The starting design is a 90-residue minibinder that lays its third strand alongside a strand of its target, a thioesterase family protein from Bacillales. All structures and binding outcomes here are computed predictions, with nothing measured at the bench.

Target: MPEVFATGYLVGLLEWACIQAINPHLDFPRELTLGTHINVSHEAATSPGLEVIVRVKLTKVDGRRLEFEVEANDGIEIISRGTHERFVVDAKRFSEKATSKVNG

Starting design: GRRRRELIAALIFENFSDGPDDYSLVALMYSEEDENGLPTVDARAKLKKNPNIASITMRNGRAYLRRRGEEPRQISLEEAERIVEELLDQ

This is the structural model for those sequences.
């Protein structure tokens, strides 16, 4: 099996970057965001020795819905681009809702 | 301003397959703002073999280092940044 920068790592890295971009602009950690959609390409393979550079940018705020543009390159070429959506929630209310599913 | 970068994550993730001869995902993230004041993040990441460190993670604004065979211990964000940056620069 070839050793490459797997798509799962890439998607996780892109999501994380979006979370980190928005958290300082919320009442964090009372408010947090949940990922609701991701639409990205993985356009080229990257060997493990190459550094992946990610950039994400908040591009739209529609009430509690947030849209980001995301991209990545490996120093040689663009390997990923697309969009990510997140939704702002109250942490306490979200936690209570998740717990009620277990207890209910 | 736009040139100001702040460290917001320094992480090492153990890979999903096995032990110290496999790769870990190593990442640093910094925040910036664009010309309109909207948030951006730049991240650097690599896959690295790291036989001595199983993970660096962040939880509730704190960083935790776990060396192989040991329990996690808290470290400063500055120390986490230094360790991860050294791995990225190799």
């Amino acid at each position: 099996m070839p050793e490459v920068f797997a798509t799962g790592y890439l998607v996780g890295l892109l999501e994380w970057a979006c979370i980190q971009a928005i958290n300082p602009h919320l009442d964090f950690p009372r408010e947090l965001t949940l990922g609701t959609h991701i639409n990205v390409s993985h356009e080229a393979a990257t060997s493990p020795g190459l550094e992946v550079i990610v950039r994400v940018k908040l591009t739209k705020v529609d009430g509690r819905r947030l849209e980001f543009e995301v991209e990545a390159n490996d120093g040689i070429e663009i390997i990923s681009r697309g969009t990510h959506e997140r939704f702002v929630v109250d942490a306490k209310r979200f936690s209570e809702k998740a717990t009620s599913k277990v207890n209910g | 301003g736009r040139r100001r970068r702040e460290l917001i994550a320094a992480l090492i993730f153990e890979n999903f397959s096995d032990g110290p001869d496999d790769y870990s995902l190593v990442a640093l993230m910094y925040s910036e703002e664009d010309e309109n004041g909207l948030p951006t993040v730049d991240a650097r990441a690599k896959l690295k073999k790291n036989p001595n460190i199983a993970s660096i993670t962040m939880r509730n604004g704190r960083a935790y280092l776990r060396r192989r065979g040991e329990e996690p211990r808290q470290i400063s964000l500055e120390e986490a940044e230094r360790i991860v940056e050294e791995l990225l620069d190799q």

Binder Pro39, Val41, Ala43 and Ala45 form backbone hydrogen bonds with target Leu58, Val56, Val54 and Val52, respectively. The binder's sheet covers a helical target surface that includes Tyr9, Leu13, Trp16 and Gln20, while binder Asp42 and Arg44 form salt bridges with target Arg55 and Glu51. Each variant mutates the parent sequence, meaning the best binder so far.

Q: Would swapping the parent sequence for the leucine 25 to phenylalanine variant improve predicted binding?

A: No, a setback. Leu25, on the second strand, rests against target Phe5 and Tyr9. The ring meets target Trp16 instead, and binder Phe13 loses touch with that tryptophan, suggesting a poor fit for the added bulk.

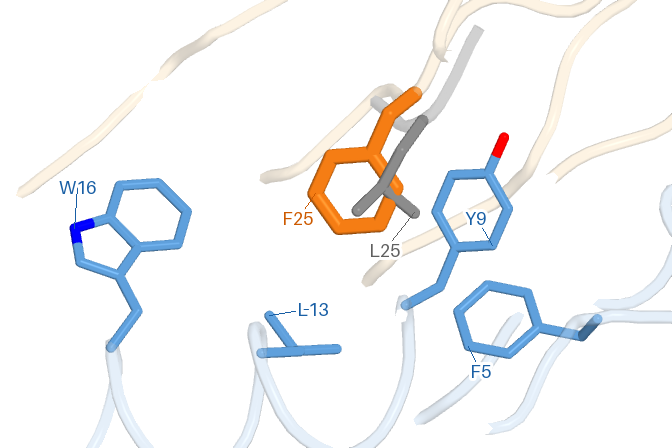
Leucine 25 to phenylalanine, with the old side chain gray, the new one orange, and target Phe5, Tyr9, Leu13 and Trp16 blue. The close-ups each come from a single predicted structure, whose polar contacts are dashed; the text follows the consensus of the predictions, so the two can differ.

Q: Where does phenylalanine 16 to tyrosine belong: predicted stronger binder, weaker binder, or no change?

A: No change. This loop residue gives up its contact with target Tyr9, which apparently contributes little.

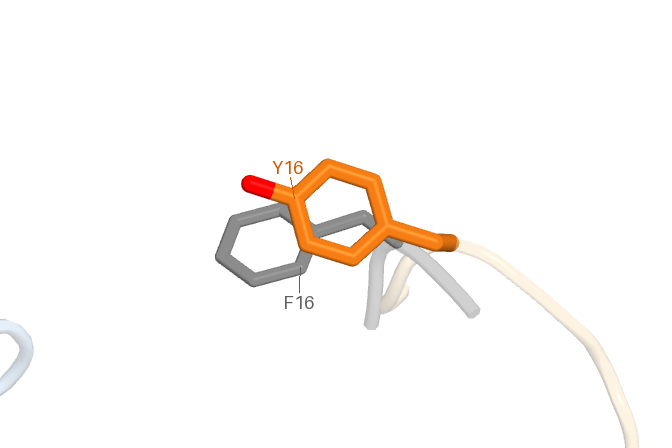
Phenylalanine 16 to tyrosine, with the old binder overlaid on the new pose and no target residue near enough to draw.

Q: Is the proline 39 to leucine variant expected to outcompete the parent sequence?

A: No, plausibly it would lose. Leucine touches target Ala21 and His25 but loses proline's packing and backbone hydrogen bond with target Leu58. Proline's rigid ring may hold this end of the strand in place.

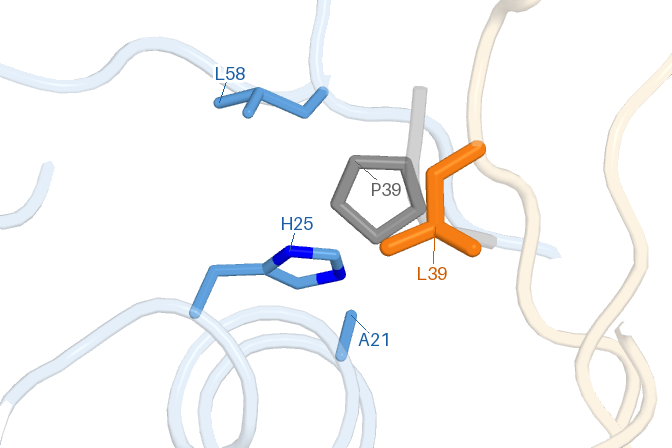
Proline 39 to leucine beside target Ala21, His25 and Leu58.

Q: What is the predicted binding outcome of tyrosine 23 to phenylalanine?

A: No meaningful shift. The ring still lies against target Glu3 and Pro48, and the lost hydrogen bond to Glu3 seems dispensable.

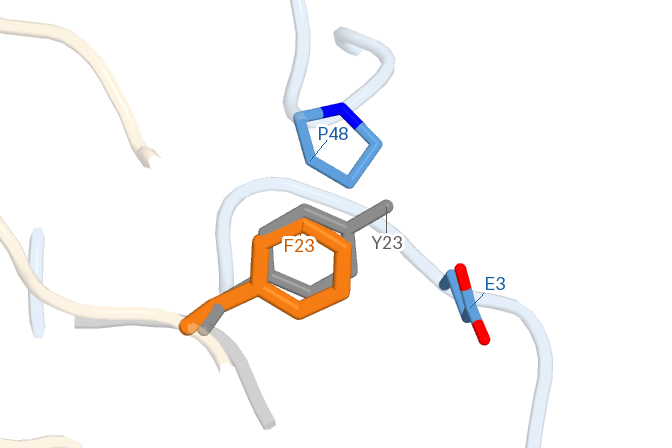
Tyrosine 23 to phenylalanine beside target Glu3 and Pro48.

Q: Would mutating leucine 47 to asparagine improve modelled binding?

A: No, a setback. Leucine sits among target Phe5, Tyr9 and Pro48. Asparagine gains a hydrogen bond to the backbone of target Val4, but both it and binder Tyr23 lose Pro48. A polar amide probably suits this greasy patch less well.

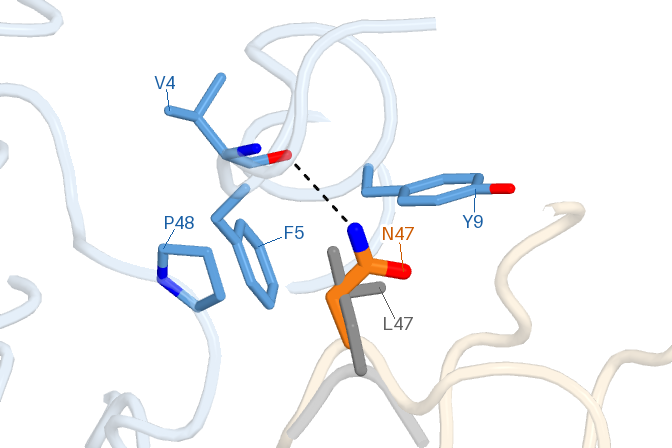
Leucine 47 to asparagine with target Val4, Phe5, Tyr9 and Pro48.

Q: Does arginine 2 to phenylalanine sort as a predicted stronger binder, weaker binder, or no change?

A: No change. Neither side chain makes lasting contact with the target from this loop.

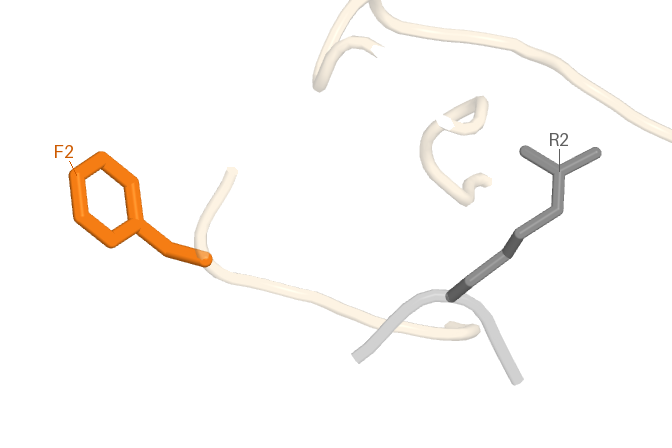
Arginine 2 to phenylalanine, with the old binder overlaid on the new pose and no target residue within drawing range.

Q: Would the methionine 29 to asparagine variant be expected to outcompete the parent sequence?

A: No, it would probably lose. From the second strand, methionine spans target Trp16, Ala17 and Gln20. The shorter, polar asparagine misses Ala17, and binder Phe13 loses Trp16. Reduced nonpolar packing seems to outweigh gains elsewhere, including a salt bridge from binder Asp34 to target Lys57.

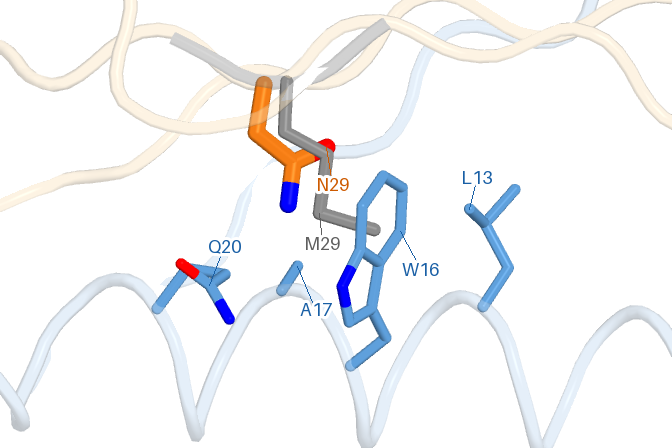
Methionine 29 to asparagine with target Leu13, Trp16, Ala17 and Gln20.

Q: What is the computed binding outcome of phenylalanine 13 to isoleucine?

A: An improvement, and this variant becomes the parent sequence. Phenylalanine touches target Trp16, whereas isoleucine has no stable target contact, so the contacts do not explain the gain. Isoleucine's preference for strands might steady the binder's sheet.

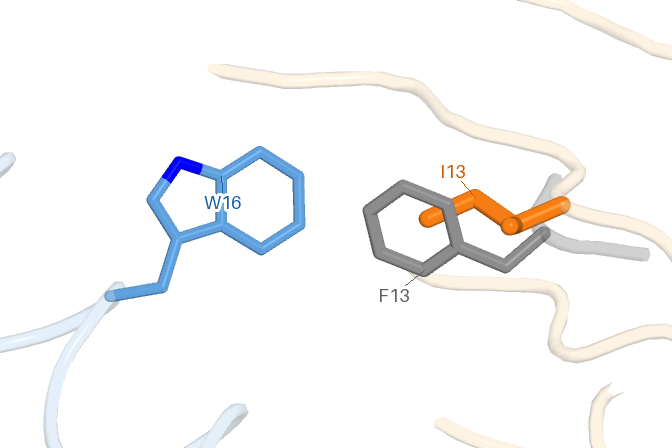
Phenylalanine 13 to isoleucine near target Trp16.

Q: Would combining isoleucine 8 to tryptophan, aspartate 21 to asparagine and alanine 45 to isoleucine improve predicted binding?

A: No, a large setback, and the variant cannot be placed reliably on the target. In the parent, Ile8 touches target Gln20, Ala45 meets target Leu13 and Val52, and Asp21 has no steady partner. This variant alone cannot assign the blame.

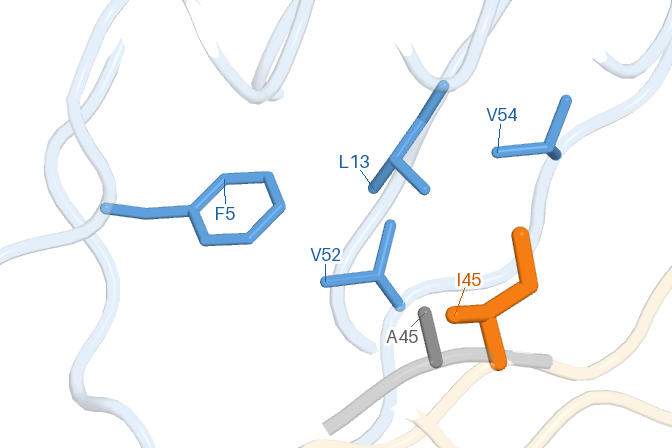
Alanine 45 to isoleucine with target Phe5, Leu13, Val52 and Val54.

Q: Which bin fits alanine 45 to serine: stronger binder, weaker binder, or no change?

A: A predicted weaker binder. Serine keeps alanine's contacts with target Leu13 and Val52 and adds a hydrogen bond to the Val52 backbone. Burying a hydroxyl in nonpolar surroundings may cost more than that bond returns.

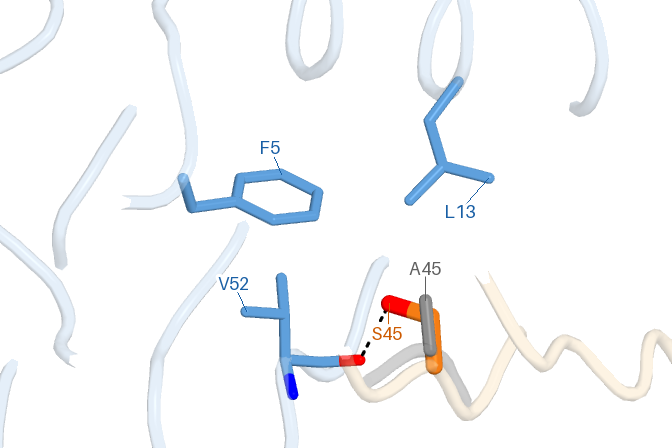
Alanine 45 to serine with target Phe5, Leu13 and Val52.

Q: Is a variant with alanine 43 to valine, lysine 46 to histidine and leucine 47 to phenylalanine predicted to outcompete the parent sequence?

A: No, plausibly it would lose. Val43 adds packing against target Val54, but His46 loses target Gly49 and Leu50, and Phe47 loses target Phe5. Losses at this end of the strand may dominate, though no mutation is isolated.

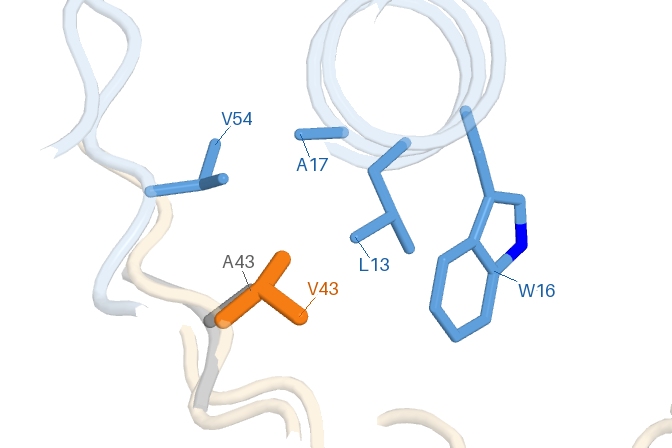
Alanine 43 to valine with target Leu13, Trp16, Ala17 and Val54.

Q: What is the modelled binding outcome of tyrosine 23 to phenylalanine, valine 41 to isoleucine and aspartate 42 to asparagine together?

A: A large reduction. Asn42 cannot keep the salt bridge to target Arg55, Ile41 trades packing on target Ala17 and Gln20 for Val56, and binder Pro39 loses its backbone bond to target Leu58. Phe23 loses target Glu3, but that mutation is neutral alone in the earlier variant, so suspicion falls on the other two.

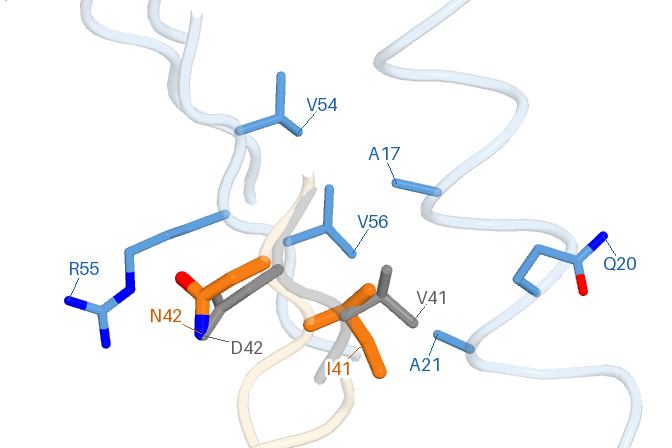
Valine 41 to isoleucine and aspartate 42 to asparagine with target Ala17, Gln20, Ala21, Arg55 and Val56.

Q: Would alanine 45 to isoleucine by itself improve predicted binding?

A: No, it is a lateral change. Isoleucine keeps alanine's contacts and reaches target Val54, while contacts elsewhere come and go. It is therefore unlikely to be the sole cause of the large setback in the combination that includes it.

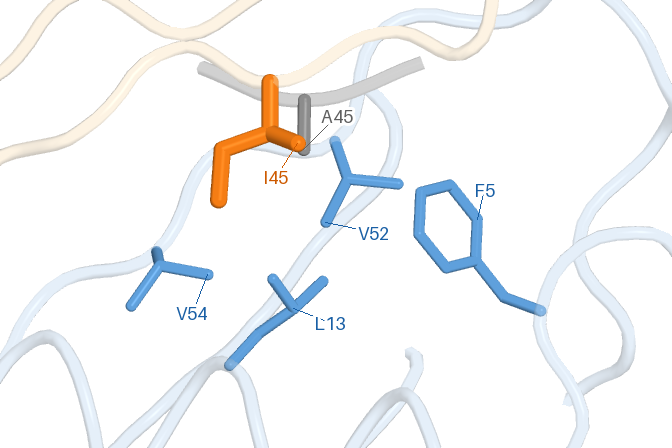
Alanine 45 to isoleucine among target Phe5, Leu13, Val52 and Val54.

Q: How does aspartate 42 to glutamate sort: stronger binder, weaker binder, or no change?

A: A predicted stronger binder, and the new parent sequence. Glutamate preserves the salt bridge to target Arg55 and also lies against target Ile53. Its extra methylene plausibly adds reach without sacrificing charge.

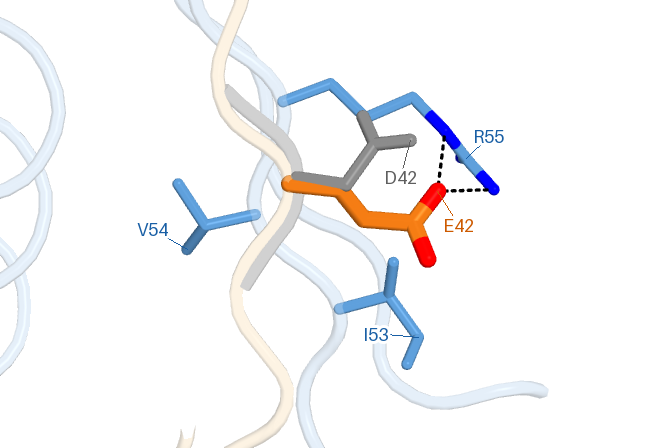
Aspartate 42 to glutamate beside target Ile53, Val54 and Arg55.

Q: Is the alanine 45 to glutamate variant expected to outcompete the parent sequence?

A: No, it would plausibly lose by a wide margin. Alanine pairs with the backbone of target Val52, but with glutamate no dependable bound arrangement emerges. A charge is probably hard to bury at this nonpolar site.

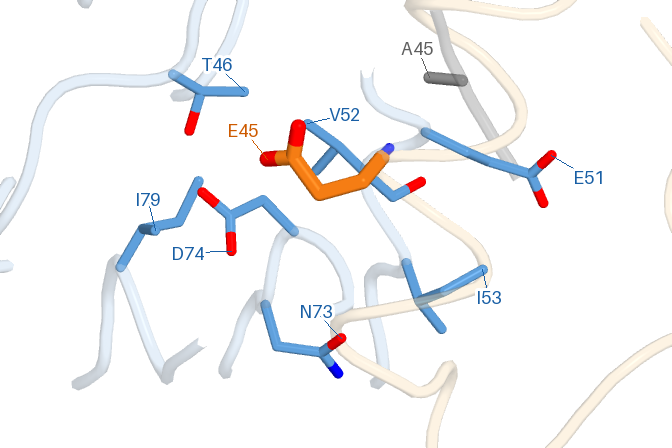
Alanine 45 to glutamate, overlaid on the earlier design's pose, with target residues including Glu51, Val52 and Ile53.

Q: What is the predicted binding outcome of glutamate 6 to arginine, threonine 40 to isoleucine and alanine 43 to methionine together?

A: An improvement, and all three enter the parent sequence. Met43 keeps alanine's backbone bond and adds packing against target Leu13, Trp16 and Val54. Ile40 touches target Arg55 as well as threonine's partner, Lys57, while position 6 still has no steady contact. Binder Glu32 also gains a salt bridge to Arg55. Fuller nonpolar packing is a likely reason, but the credit cannot be divided.

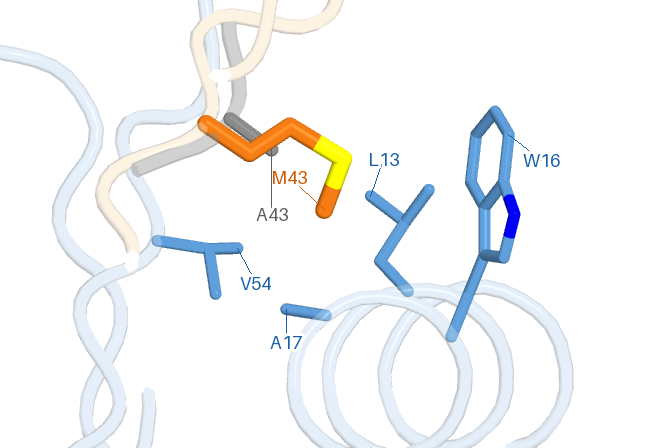
Alanine 43 to methionine with target Leu13, Trp16, Ala17 and Val54.

Q: Would swapping the parent sequence for the isoleucine 8 to valine variant improve computed binding?

A: No, a lateral change. The smaller side chain still reaches target Gln20, and the packing gained and lost elsewhere appears to balance.

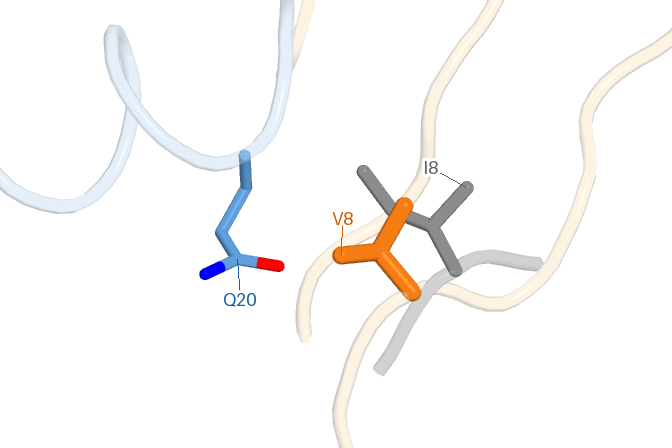
Isoleucine 8 to valine beside target Gln20.

The best design overall is: GRRRRRLIAALIIENFSDGPDDYSLVALMYSEEDENGLPIVEMRAKLKKNPNIASITMRNGRAYLRRRGEEPRQISLEEAERIVEELLDQ

It carries glutamate 6 to arginine, phenylalanine 13 to isoleucine, threonine 40 to isoleucine, aspartate 42 to glutamate and alanine 43 to methionine. It is predicted to bind far better than the start, with a confidently modelled interface.

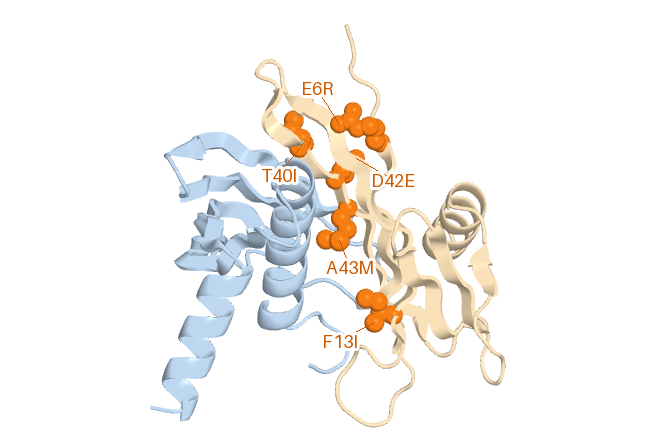
The final complex, with the target pale blue, the binder pale orange and the mutated side chains as orange spheres.

The predictions favor a binder strand paired with the target backbone from Val52 to Leu58, with nonpolar side chains facing the helical surface: proline at 39, valine at 41, alanine or isoleucine at 45, and leucine at 47. Binder Leu25 and Met29 extend that cover over target Tyr9, Leu13 and Trp16. Met43 and Ile40 are favored as part of a group with Arg6. Glutamate is preferred at 42, although in the final complex it only rests against target Ile53, and the salt bridges run from binder Glu32, Asp34 and Arg44 to target Arg55, Lys57 and Glu51. The predictions argue against polar replacements at binder positions 29, 45 and 47, especially glutamate at 45, as well as phenylalanine at 25 and leucine at 39.